# Editing a nanobody against a bacterial acylphosphatase

A leucine on a helix of this gammaproteobacterial acylphosphatase sits at the centre of the binding site, with a second leucine beside it and glutamines nearby. The binder is a 126-residue nanobody. Every structure and outcome here is a computer prediction, and none has been measured in a laboratory.

Target sequence: MQKKAINCIVSGRVQGVGFRMSTSQQCKLLGLKGWVRNLDNGNVEVYVCGDQNLLIQIHKWLLHGPSLAKVINVECVNTDYQEYEDFSIR

Starting nanobody: DVQLVESGGGLVQAGGSLRVSCAASGRISDGSPVGWFRQAPGKEREFVAAIKWSGGISYYADSVKGRFTISRDSAKNTVYLQMNSLKPEDTAVYYCAALVISRSRGGDDDELKLYWGQGTQVTVSS

In silico complex, binder last:
């Protein structure tokens, strides 16, 4: 099992559209850990850790987001793995 | 593409047991997780448990660990949640959810789509 982590910045019309809730629901169903939060500049930041193949799937989903979102850009970087017990909305 | 239908909710006394079922129609790939969330009045919908459609790997919220068991019957396309040692705090509408890796029959990329059932009420009386 190969555990990795990514940190992603999502830009566009991404706040107030259920983005954090949708991300949390998907991560919990996939067994991924981490957190999602709104940034003051209007972006959404996601830290996700877990199985590398599942991180690829979450990254692909972030490119589109929930139906009410209009994602313009997603920038993900590989980052240090941190142990989390759950996936939370911050 | 996918429809989820829950059943098996009802009224049960504290300490009792109940099994809820989620029947899936449509195609769900082996890697897709299917699971349960619940929502009590005035609270946000919270994760309960999930299992990969292929079976074998399951995840539980801490609040239900040791009391609830999620399982799958592939012949019936059905996921079950066996709820034991029920507490009044478990009272909620229980929703089935599936996160399906779908599409690309005519497209380039797979995508995740989240499907929900309509929910089944579980009431635990003290």
């Amino acid at each position: 099992m190969q555990k990795k982590a990514i940190n992603c910045i999502v830009s566009g019309r991404v706040q107030g559209v259920g983005f954090r809730m949708s991300t949390s629901q998907q991560c919990k169903l996939l067994g991924l850990k981490g957190w999602v939060r709104n940034l003051d500049n209007g972006n959404v930041e996601v830290y996700v850790c877990g199985d590398q193949n599942l991180l690829i799937q979450i990254h692909k989903w972030l490119l589109h987001g929930p139906s009410l979102a209009k994602v313009i850009n997603v920038e993900c970087v590989n980052t240090d793995y941190q142990e989390y017990e759950d996936f939370s909305i911050r | 593409d996918v429809q989820l239908v829950e059943s098996g909710g009802g009224l049960v006394q504290a300490g009792g047991s109940l099994r809820v079922s989620c029947a899936a129609s449509g195609r769900i790939s082996d890697g897709s997780p299917v699971g349960w969330f619940r929502q009590a009045p005035g609270k946000e919908r919270e994760f309960v448990a999930a299992i990969k459609w292929s079976g074998g790997i399951s995840y539980y919220a801490d609040s239900v660990k040791g009391r609830f068991t999620i399982s799958r019957d592939s012949a019936k396309n059905t996921v079950y949640l066996q709820m034991n040692s029920l507490k009044p705090e478990d009272t909620a509408v229980y929703y089935c959810a599936a996160l399906v890796i779908s599409r690309s029959r005519g497209g380039d990329d797979d995508e995740l789509k989240l499907y929900w059932g309509q929910g089944t009420q579980v009431t635990v009386s003290s």

Numbering runs sequentially along each chain and follows no antibody scheme. At the start, the central leucine, target Leu29, is surrounded by nanobody Pro33, Phe37, Ala50 and Leu99. Each round edits the current lead, meaning the best design so far, and is judged against it. Edited residues always belong to the nanobody.

## Round 1: alanine in place of Gly35, phenylalanine in place of Leu112

Gly35, in CDR1, grazes target Leu29, while Leu112, in CDR3, rests against target Gln57 and Trp61. With both enlarged, predicted affinity is far lower, and no reliable pose emerges. Crowding is plausible at either site, but the two edits cannot be separated. The starting design remains the current lead.

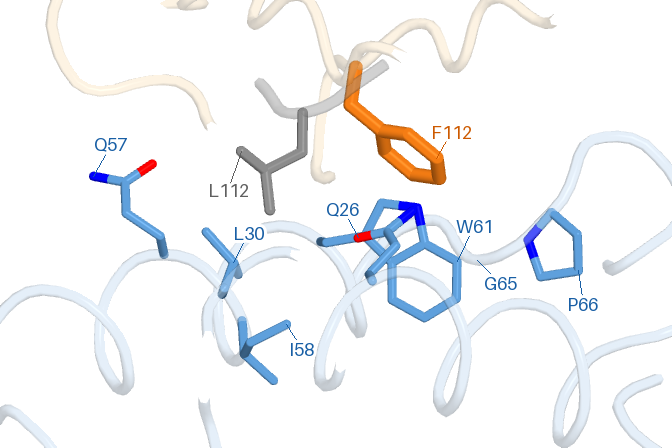
Phenylalanine in place of Leu112, overlaid on the earlier pose near target Gln57 and Trp61, with the old side chain gray, the new one orange and target residues blue. The close-ups each come from a single predicted structure, whose polar contacts are dashed; only those that persist from model to model count as bonds in the text.

## Round 2: valine in place of Leu99

Leu99, in CDR3, contacts target Gln26, Leu29 and Leu30. Shortening it leaves predicted affinity about the same. Valine gives up Gln26 but still meets both leucines, which suggests that these hydrophobic contacts are the more useful ones. The edit is not kept.

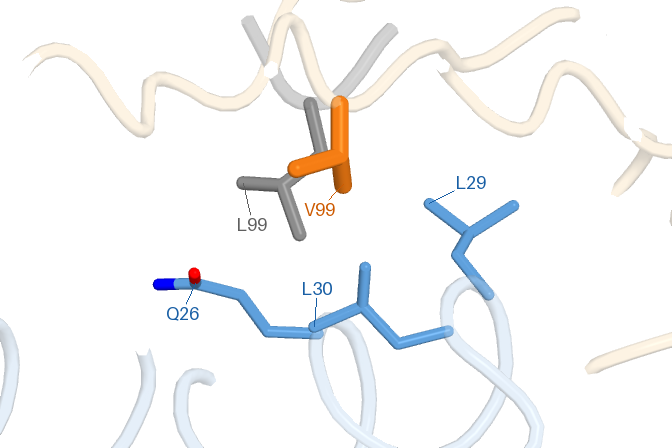
Valine in place of Leu99, beside target Gln26, Leu29 and Leu30.

## Round 3: alanine in place of Pro33, glutamine in place of Gly35

Pro33, in CDR1, lies against target Leu29 and Leu30, and Gly35 skims Leu29. Predicted affinity falls sharply, and the pair is dropped. The complex cannot be modelled with confidence. Losing proline's ring or pushing a polar side chain toward a leucine could each be responsible.

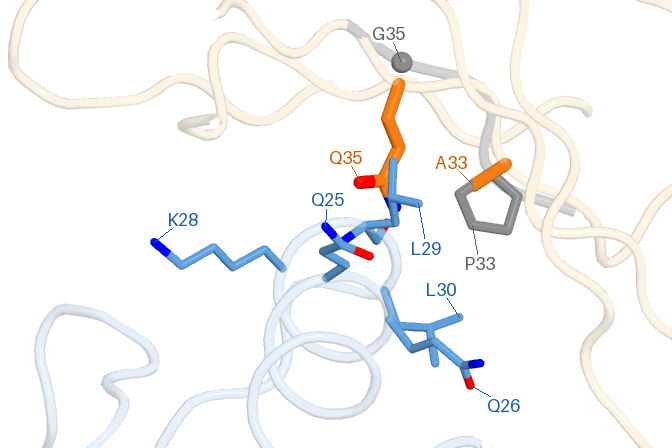
Alanine in place of Pro33 and glutamine in place of Gly35, overlaid on the earlier pose near target Leu29 and Leu30.

## Round 4: isoleucine in place of Ala97

Ala97, at the base of CDR3, makes only slight contact with target Leu29. The variant has much lower predicted affinity and is set aside. No dependable pose is found. Isoleucine is chemically a good partner for leucine, so the likely problem is a lack of room.

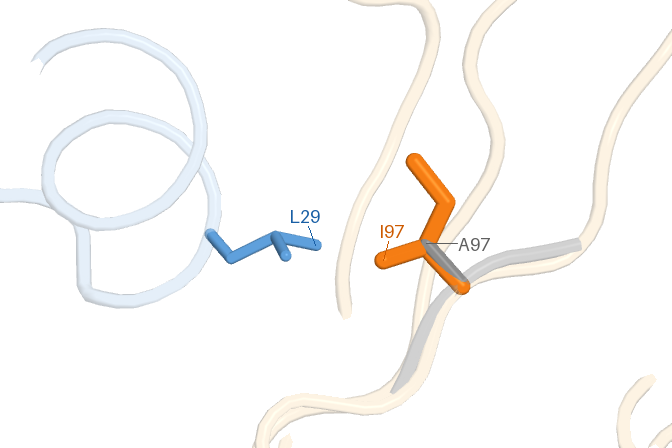
Isoleucine in place of Ala97, overlaid on the earlier pose beside target Leu29.

## Round 5: tyrosine in place of Ala50

The methyl group of Ala50, in CDR2, presses on target Leu29. With tyrosine, predicted affinity is far lower, so alanine stays. The binding geometry becomes uncertain, perhaps because the ring claims space that the target's leucine needs.

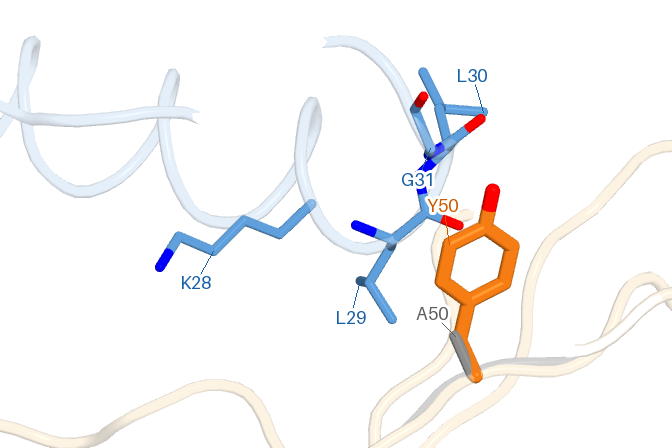
Tyrosine in place of Ala50, overlaid on the earlier pose near target Lys28, Leu29, Leu30 and Gly31.

## Round 6: proline in place of Gly35, valine in place of Ile101

Gly35 lightly touches target Leu29, and Ile101, in CDR3, brushes target Gln57. Together the edits bring a steep drop in predicted affinity, and neither is kept. There is no trustworthy pose to inspect. Proline could distort the backbone and valine shortens the reach toward Gln57, but their shares of the loss are unknown.

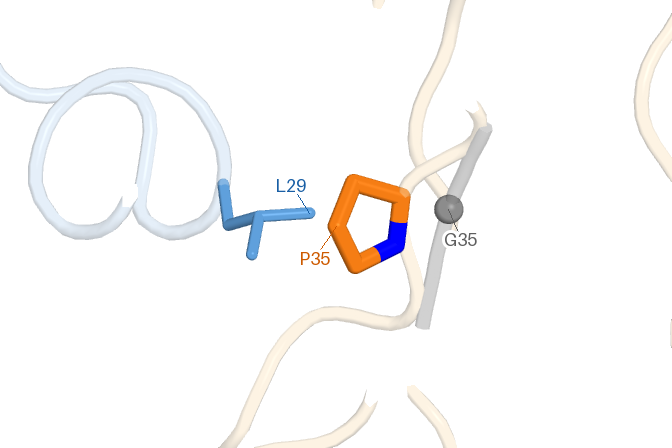
Proline in place of Gly35, overlaid on the earlier pose beside target Leu29.

## Round 7: valine in place of Gly35

This time Gly35, at the edge of target Leu29, changes alone. Predicted affinity is much lower, with no convincing pose, and the current lead stands. A single edit here is therefore enough to disrupt the modelled complex. Glycine's lack of a side chain may leave the hollow into which Leu29 fits.

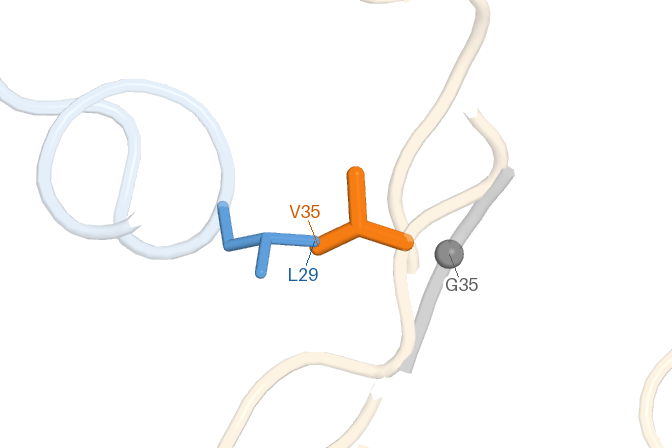
Valine in place of Gly35, overlaid on the earlier pose beside target Leu29.

## Round 8: glycine in place of Ala50

This edit removes the methyl group with which Ala50 touches target Leu29. Predicted affinity is lower, and the edit is discarded.

Glycine makes no lasting target contact. Nanobody Phe47 and Tyr59 now meet Leu29, and Tyr59 hydrogen-bonds to its backbone, but Leu112 loses target Trp61. Taken with the tyrosine result, this suggests that position 50 has a small space that alanine fills well.

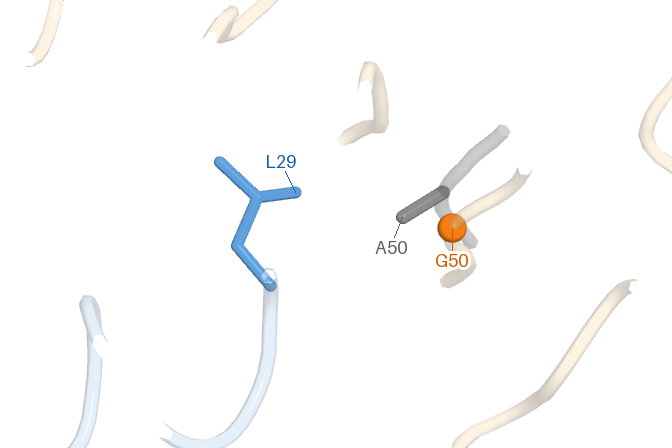
Glycine in place of Ala50, beside target Leu29.

## Round 9: methionine in place of Leu114

Leu114, in CDR3, leans on target Gln25. The swap makes no real difference to predicted affinity, so leucine stays. Flexible methionine reaches Gln26 and Leu29 as well as Gln25, yet the wider contact brings no evident benefit.

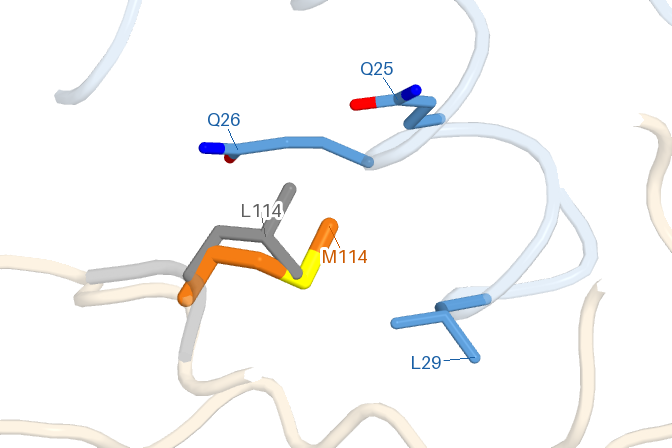
Methionine in place of Leu114, beside target Gln25, Gln26 and Leu29.

## Round 10: phenylalanine in place of Gly35, arginine in place of Leu99

Gly35 just reaches target Leu29, while Leu99 covers target Gln26, Leu29 and Leu30. Far lower predicted affinity rules this pair out, and no credible pose is obtained. The ring may crowd Leu29, and arginine would put a charge against hydrophobic side chains. Either could account for the result.

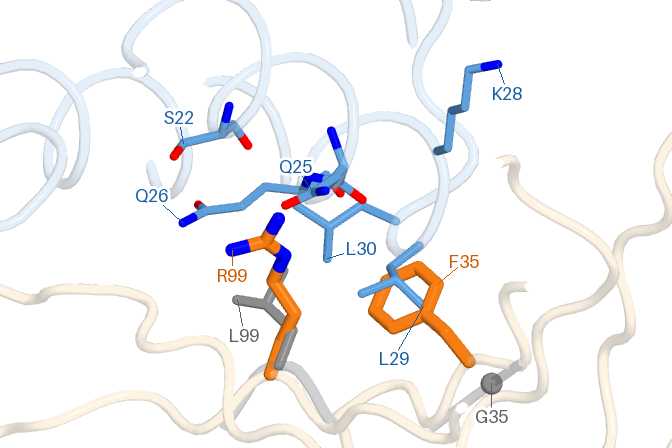
Phenylalanine in place of Gly35 and arginine in place of Leu99, overlaid on the earlier pose near target Gln26, Leu29 and Leu30.

## Round 11: tyrosine in place of Pro33

Pro33 sits against target Leu29 and Leu30. With tyrosine here, predicted affinity is higher, and the variant becomes the current lead.

Tyr33 keeps both leucines and extends to target Leu54. Nanobody Tyr59 also gains contact with Leu29 and hydrogen bonds to the backbone of target Leu29 and Gly31. Position 33 appears to have room for a ring, which probably helps by covering more hydrophobic surface.

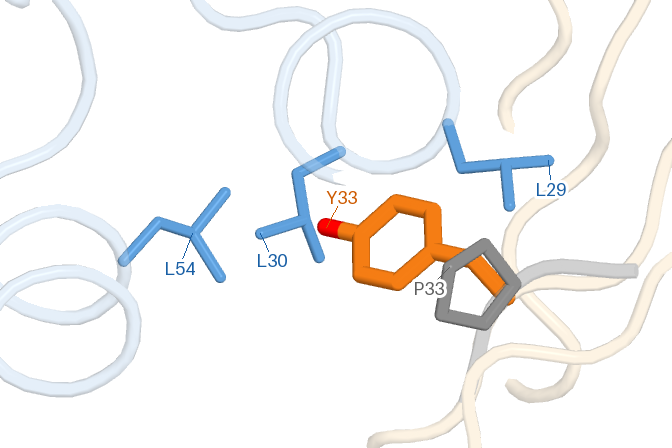
Tyrosine in place of Pro33, beside target Leu29, Leu30 and Leu54.

## Round 12: valine in place of Leu99, methionine in place of Leu112

In the current lead, Leu99 touches target Gln26, Leu29 and Leu30, and Leu112 touches only target Gln57. The pair gives higher predicted affinity, and both edits are carried forward.

Val99 retains leucine's contacts. Met112 keeps Gln57 and adds target Leu30, Ile58 and Trp61, while nanobody Leu114 picks up Gln26. An unbranched, flexible side chain plausibly suits this hydrophobic patch. Valine alone was neutral in the starting design, which points toward methionine, but methionine is never tested alone and the edits may cooperate.

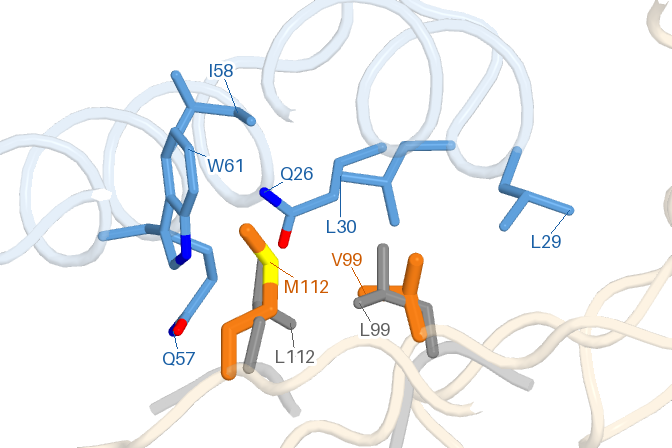
Valine in place of Leu99 and methionine in place of Leu112, among target Gln26, Leu29, Leu30, Gln57, Ile58 and Trp61.

## Round 13: valine in place of Ile101

Ile101 now rests against target Gln57. Trimming it by one carbon lowers predicted affinity, so isoleucine is retained. Valine holds no consistent target contact and seems too short to reach the glutamine.

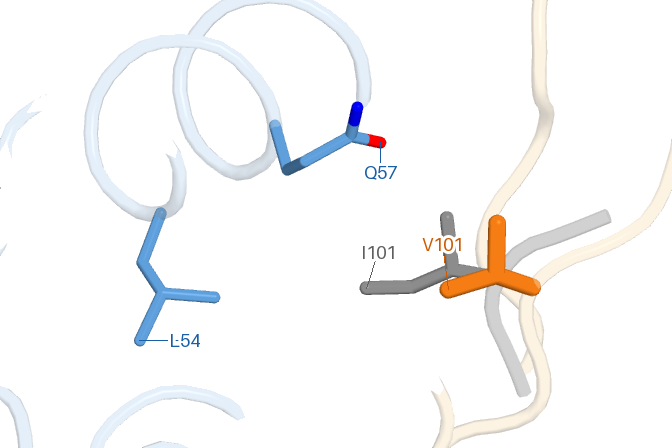
Valine in place of Ile101, near target Leu54 and Gln57.

## Round 14: serine in place of Ile101

The same side chain, lying against target Gln57, now becomes small and polar. Predicted affinity is far lower, and the current lead is unchanged. No pose can be assigned with confidence. Serine could in principle hydrogen-bond to glutamine, but both edits at this position suggest that nonpolar bulk matters more.

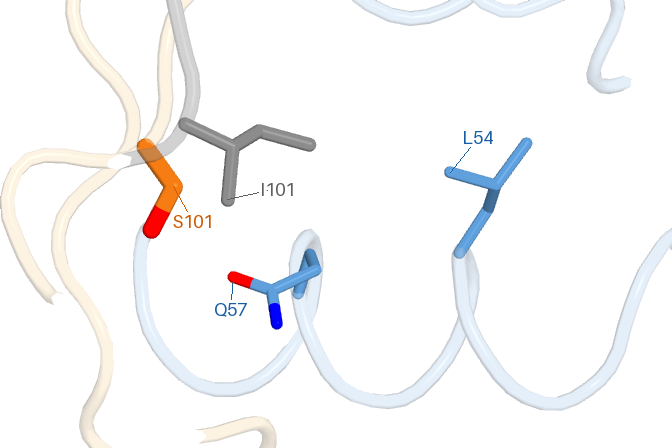
Serine in place of Ile101, overlaid on the earlier pose near target Leu54 and Gln57.

## Round 15: leucine in place of Gly35

Gly35 still makes only glancing contact with target Leu29. Leucine sends predicted affinity far lower, leaves no reliable pose and is not adopted. Every variant that replaces this glycine has fared similarly, with valine and leucine tested alone. Tight space or a backbone that needs glycine could explain the pattern.

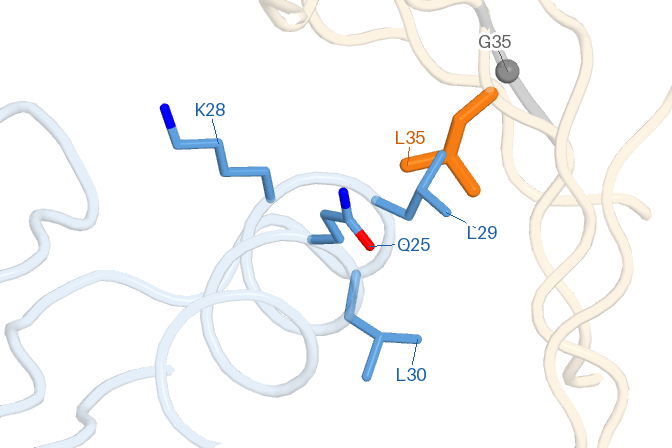
Leucine in place of Gly35, overlaid on the earlier pose near target Gln25, Lys28, Leu29 and Leu30.

## Round 16: tyrosine in place of Leu114

In the current lead, Leu114 contacts target Gln26. The tyrosine variant has much lower predicted affinity and is dropped.

Tyr114 still touches Gln26, but nanobody Phe47 loses target Leu29, Met112 loses target Ile58, and Asp110 loses its hydrogen bond to target Gln57. Since flexible methionine was tolerated here earlier, the rigid ring may be shifting the wider interface out of place.

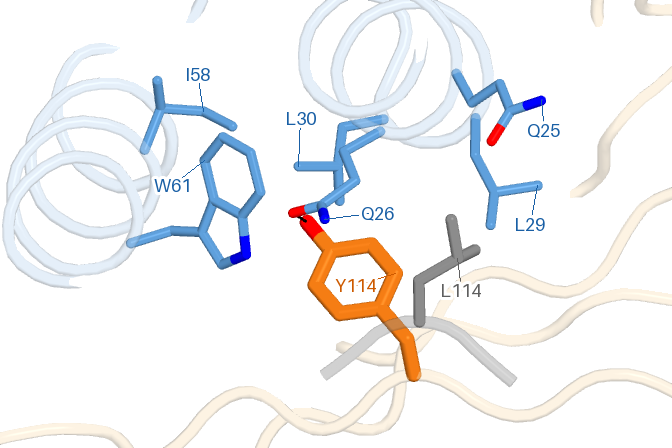
Tyrosine in place of Leu114, near target Gln25, Gln26, Leu29, Leu30, Ile58 and Trp61.

## Round 17: histidine in place of Tyr59

Tyr59, in CDR2, hydrogen-bonds to the backbone of target Leu29, Leu30 and Gly31, and lies against Leu29 and Gly31. Predicted affinity rises with histidine, making this variant the current lead.

His59 bonds to the backbone of Lys28, Leu29 and Gly31, and touches Leu30 and Gly31. Nanobody Met112 trades target Gln57 for Gln26. The smaller polar ring may better fit the exposed backbone where the helix ends, although the contacts alone do not clearly explain the gain.

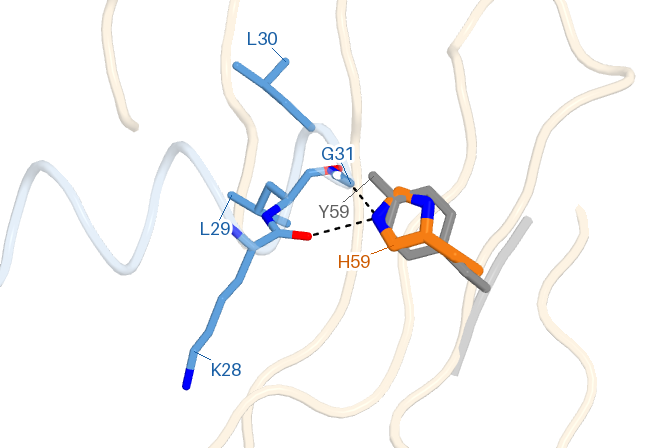
Histidine in place of Tyr59, beside target Lys28, Leu29, Leu30 and Gly31.

## Round 18: serine in place of Asp108

Asp108, in CDR3, has only a marginal contact with target Lys60. Predicted affinity is essentially unchanged, and the edit is not kept. Serine makes no stable target contact, so the opposite charges of aspartate and lysine were probably contributing little.

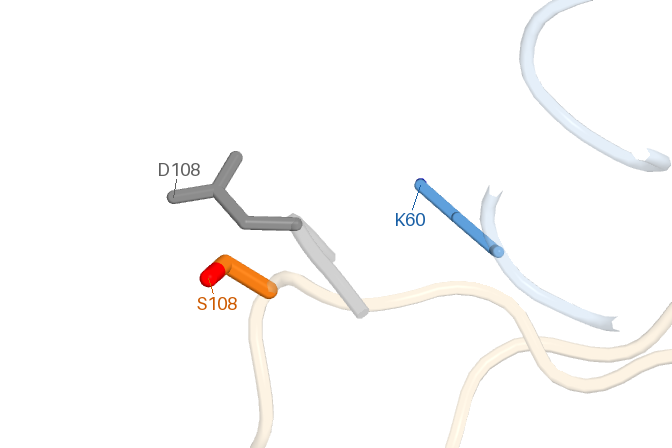
Serine in place of Asp108, near target Lys60.

## The best design

The lead from round 17 is the best overall, carrying Tyr33, His59, Val99 and Met112. Its interface is modelled with confidence, and its predicted affinity is far higher than that of the starting nanobody.

Final nanobody: DVQLVESGGGLVQAGGSLRVSCAASGRISDGSYVGWFRQAPGKEREFVAAIKWSGGISHYADSVKGRFTISRDSAKNTVYLQMNSLKPEDTAVYYCAAVVISRSRGGDDDEMKLYWGQGTQVTVSS

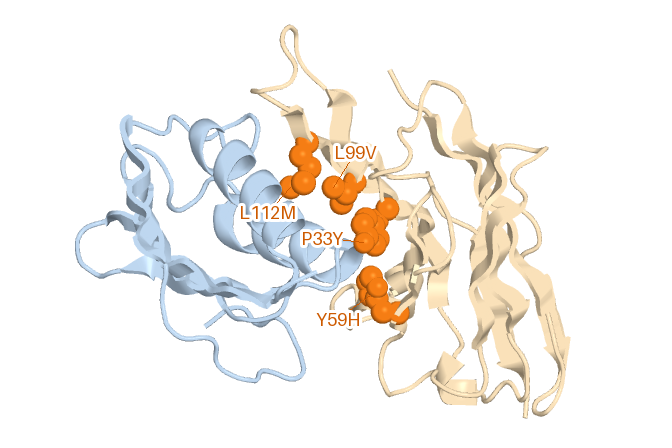
The whole final complex, with the target pale blue, the nanobody pale orange and the side chains that differ from the start as orange spheres.

## What this target wants from a binder

The predictions favor a snug hydrophobic pocket around target Leu29, lined by nanobody Phe37, Phe47 and Val99 together with the small residues Gly35, Ala50 and Ala97. Leucine or valine serves at position 99. The replacements tried alone at 35, 50 and 97 all lower predicted affinity, so a light contact should not be mistaken for spare room.

Larger side chains are favored around that pocket. Tyrosine at 33 extends to target Leu54, and isoleucine at 101 reaches target Gln57. Methionine at 112, adopted together with Val99, spans target Leu30, Ile58 and Trp61. Position 114, beside target Gln25 and Gln26, accepts leucine or methionine.

The modelled hydrogen bonds come from histidine at 59, facing the backbone of target Lys28, Leu29 and Gly31, and from Asp110, facing Gln57. The charge at 108 appears dispensable, while nanobody Asp62 remains near the like-charged target Glu85, a possible repulsion left untested. Above all, the predictions argue against added bulk at 35, 50 and 97, a shorter side chain at 101, and tyrosine at 114.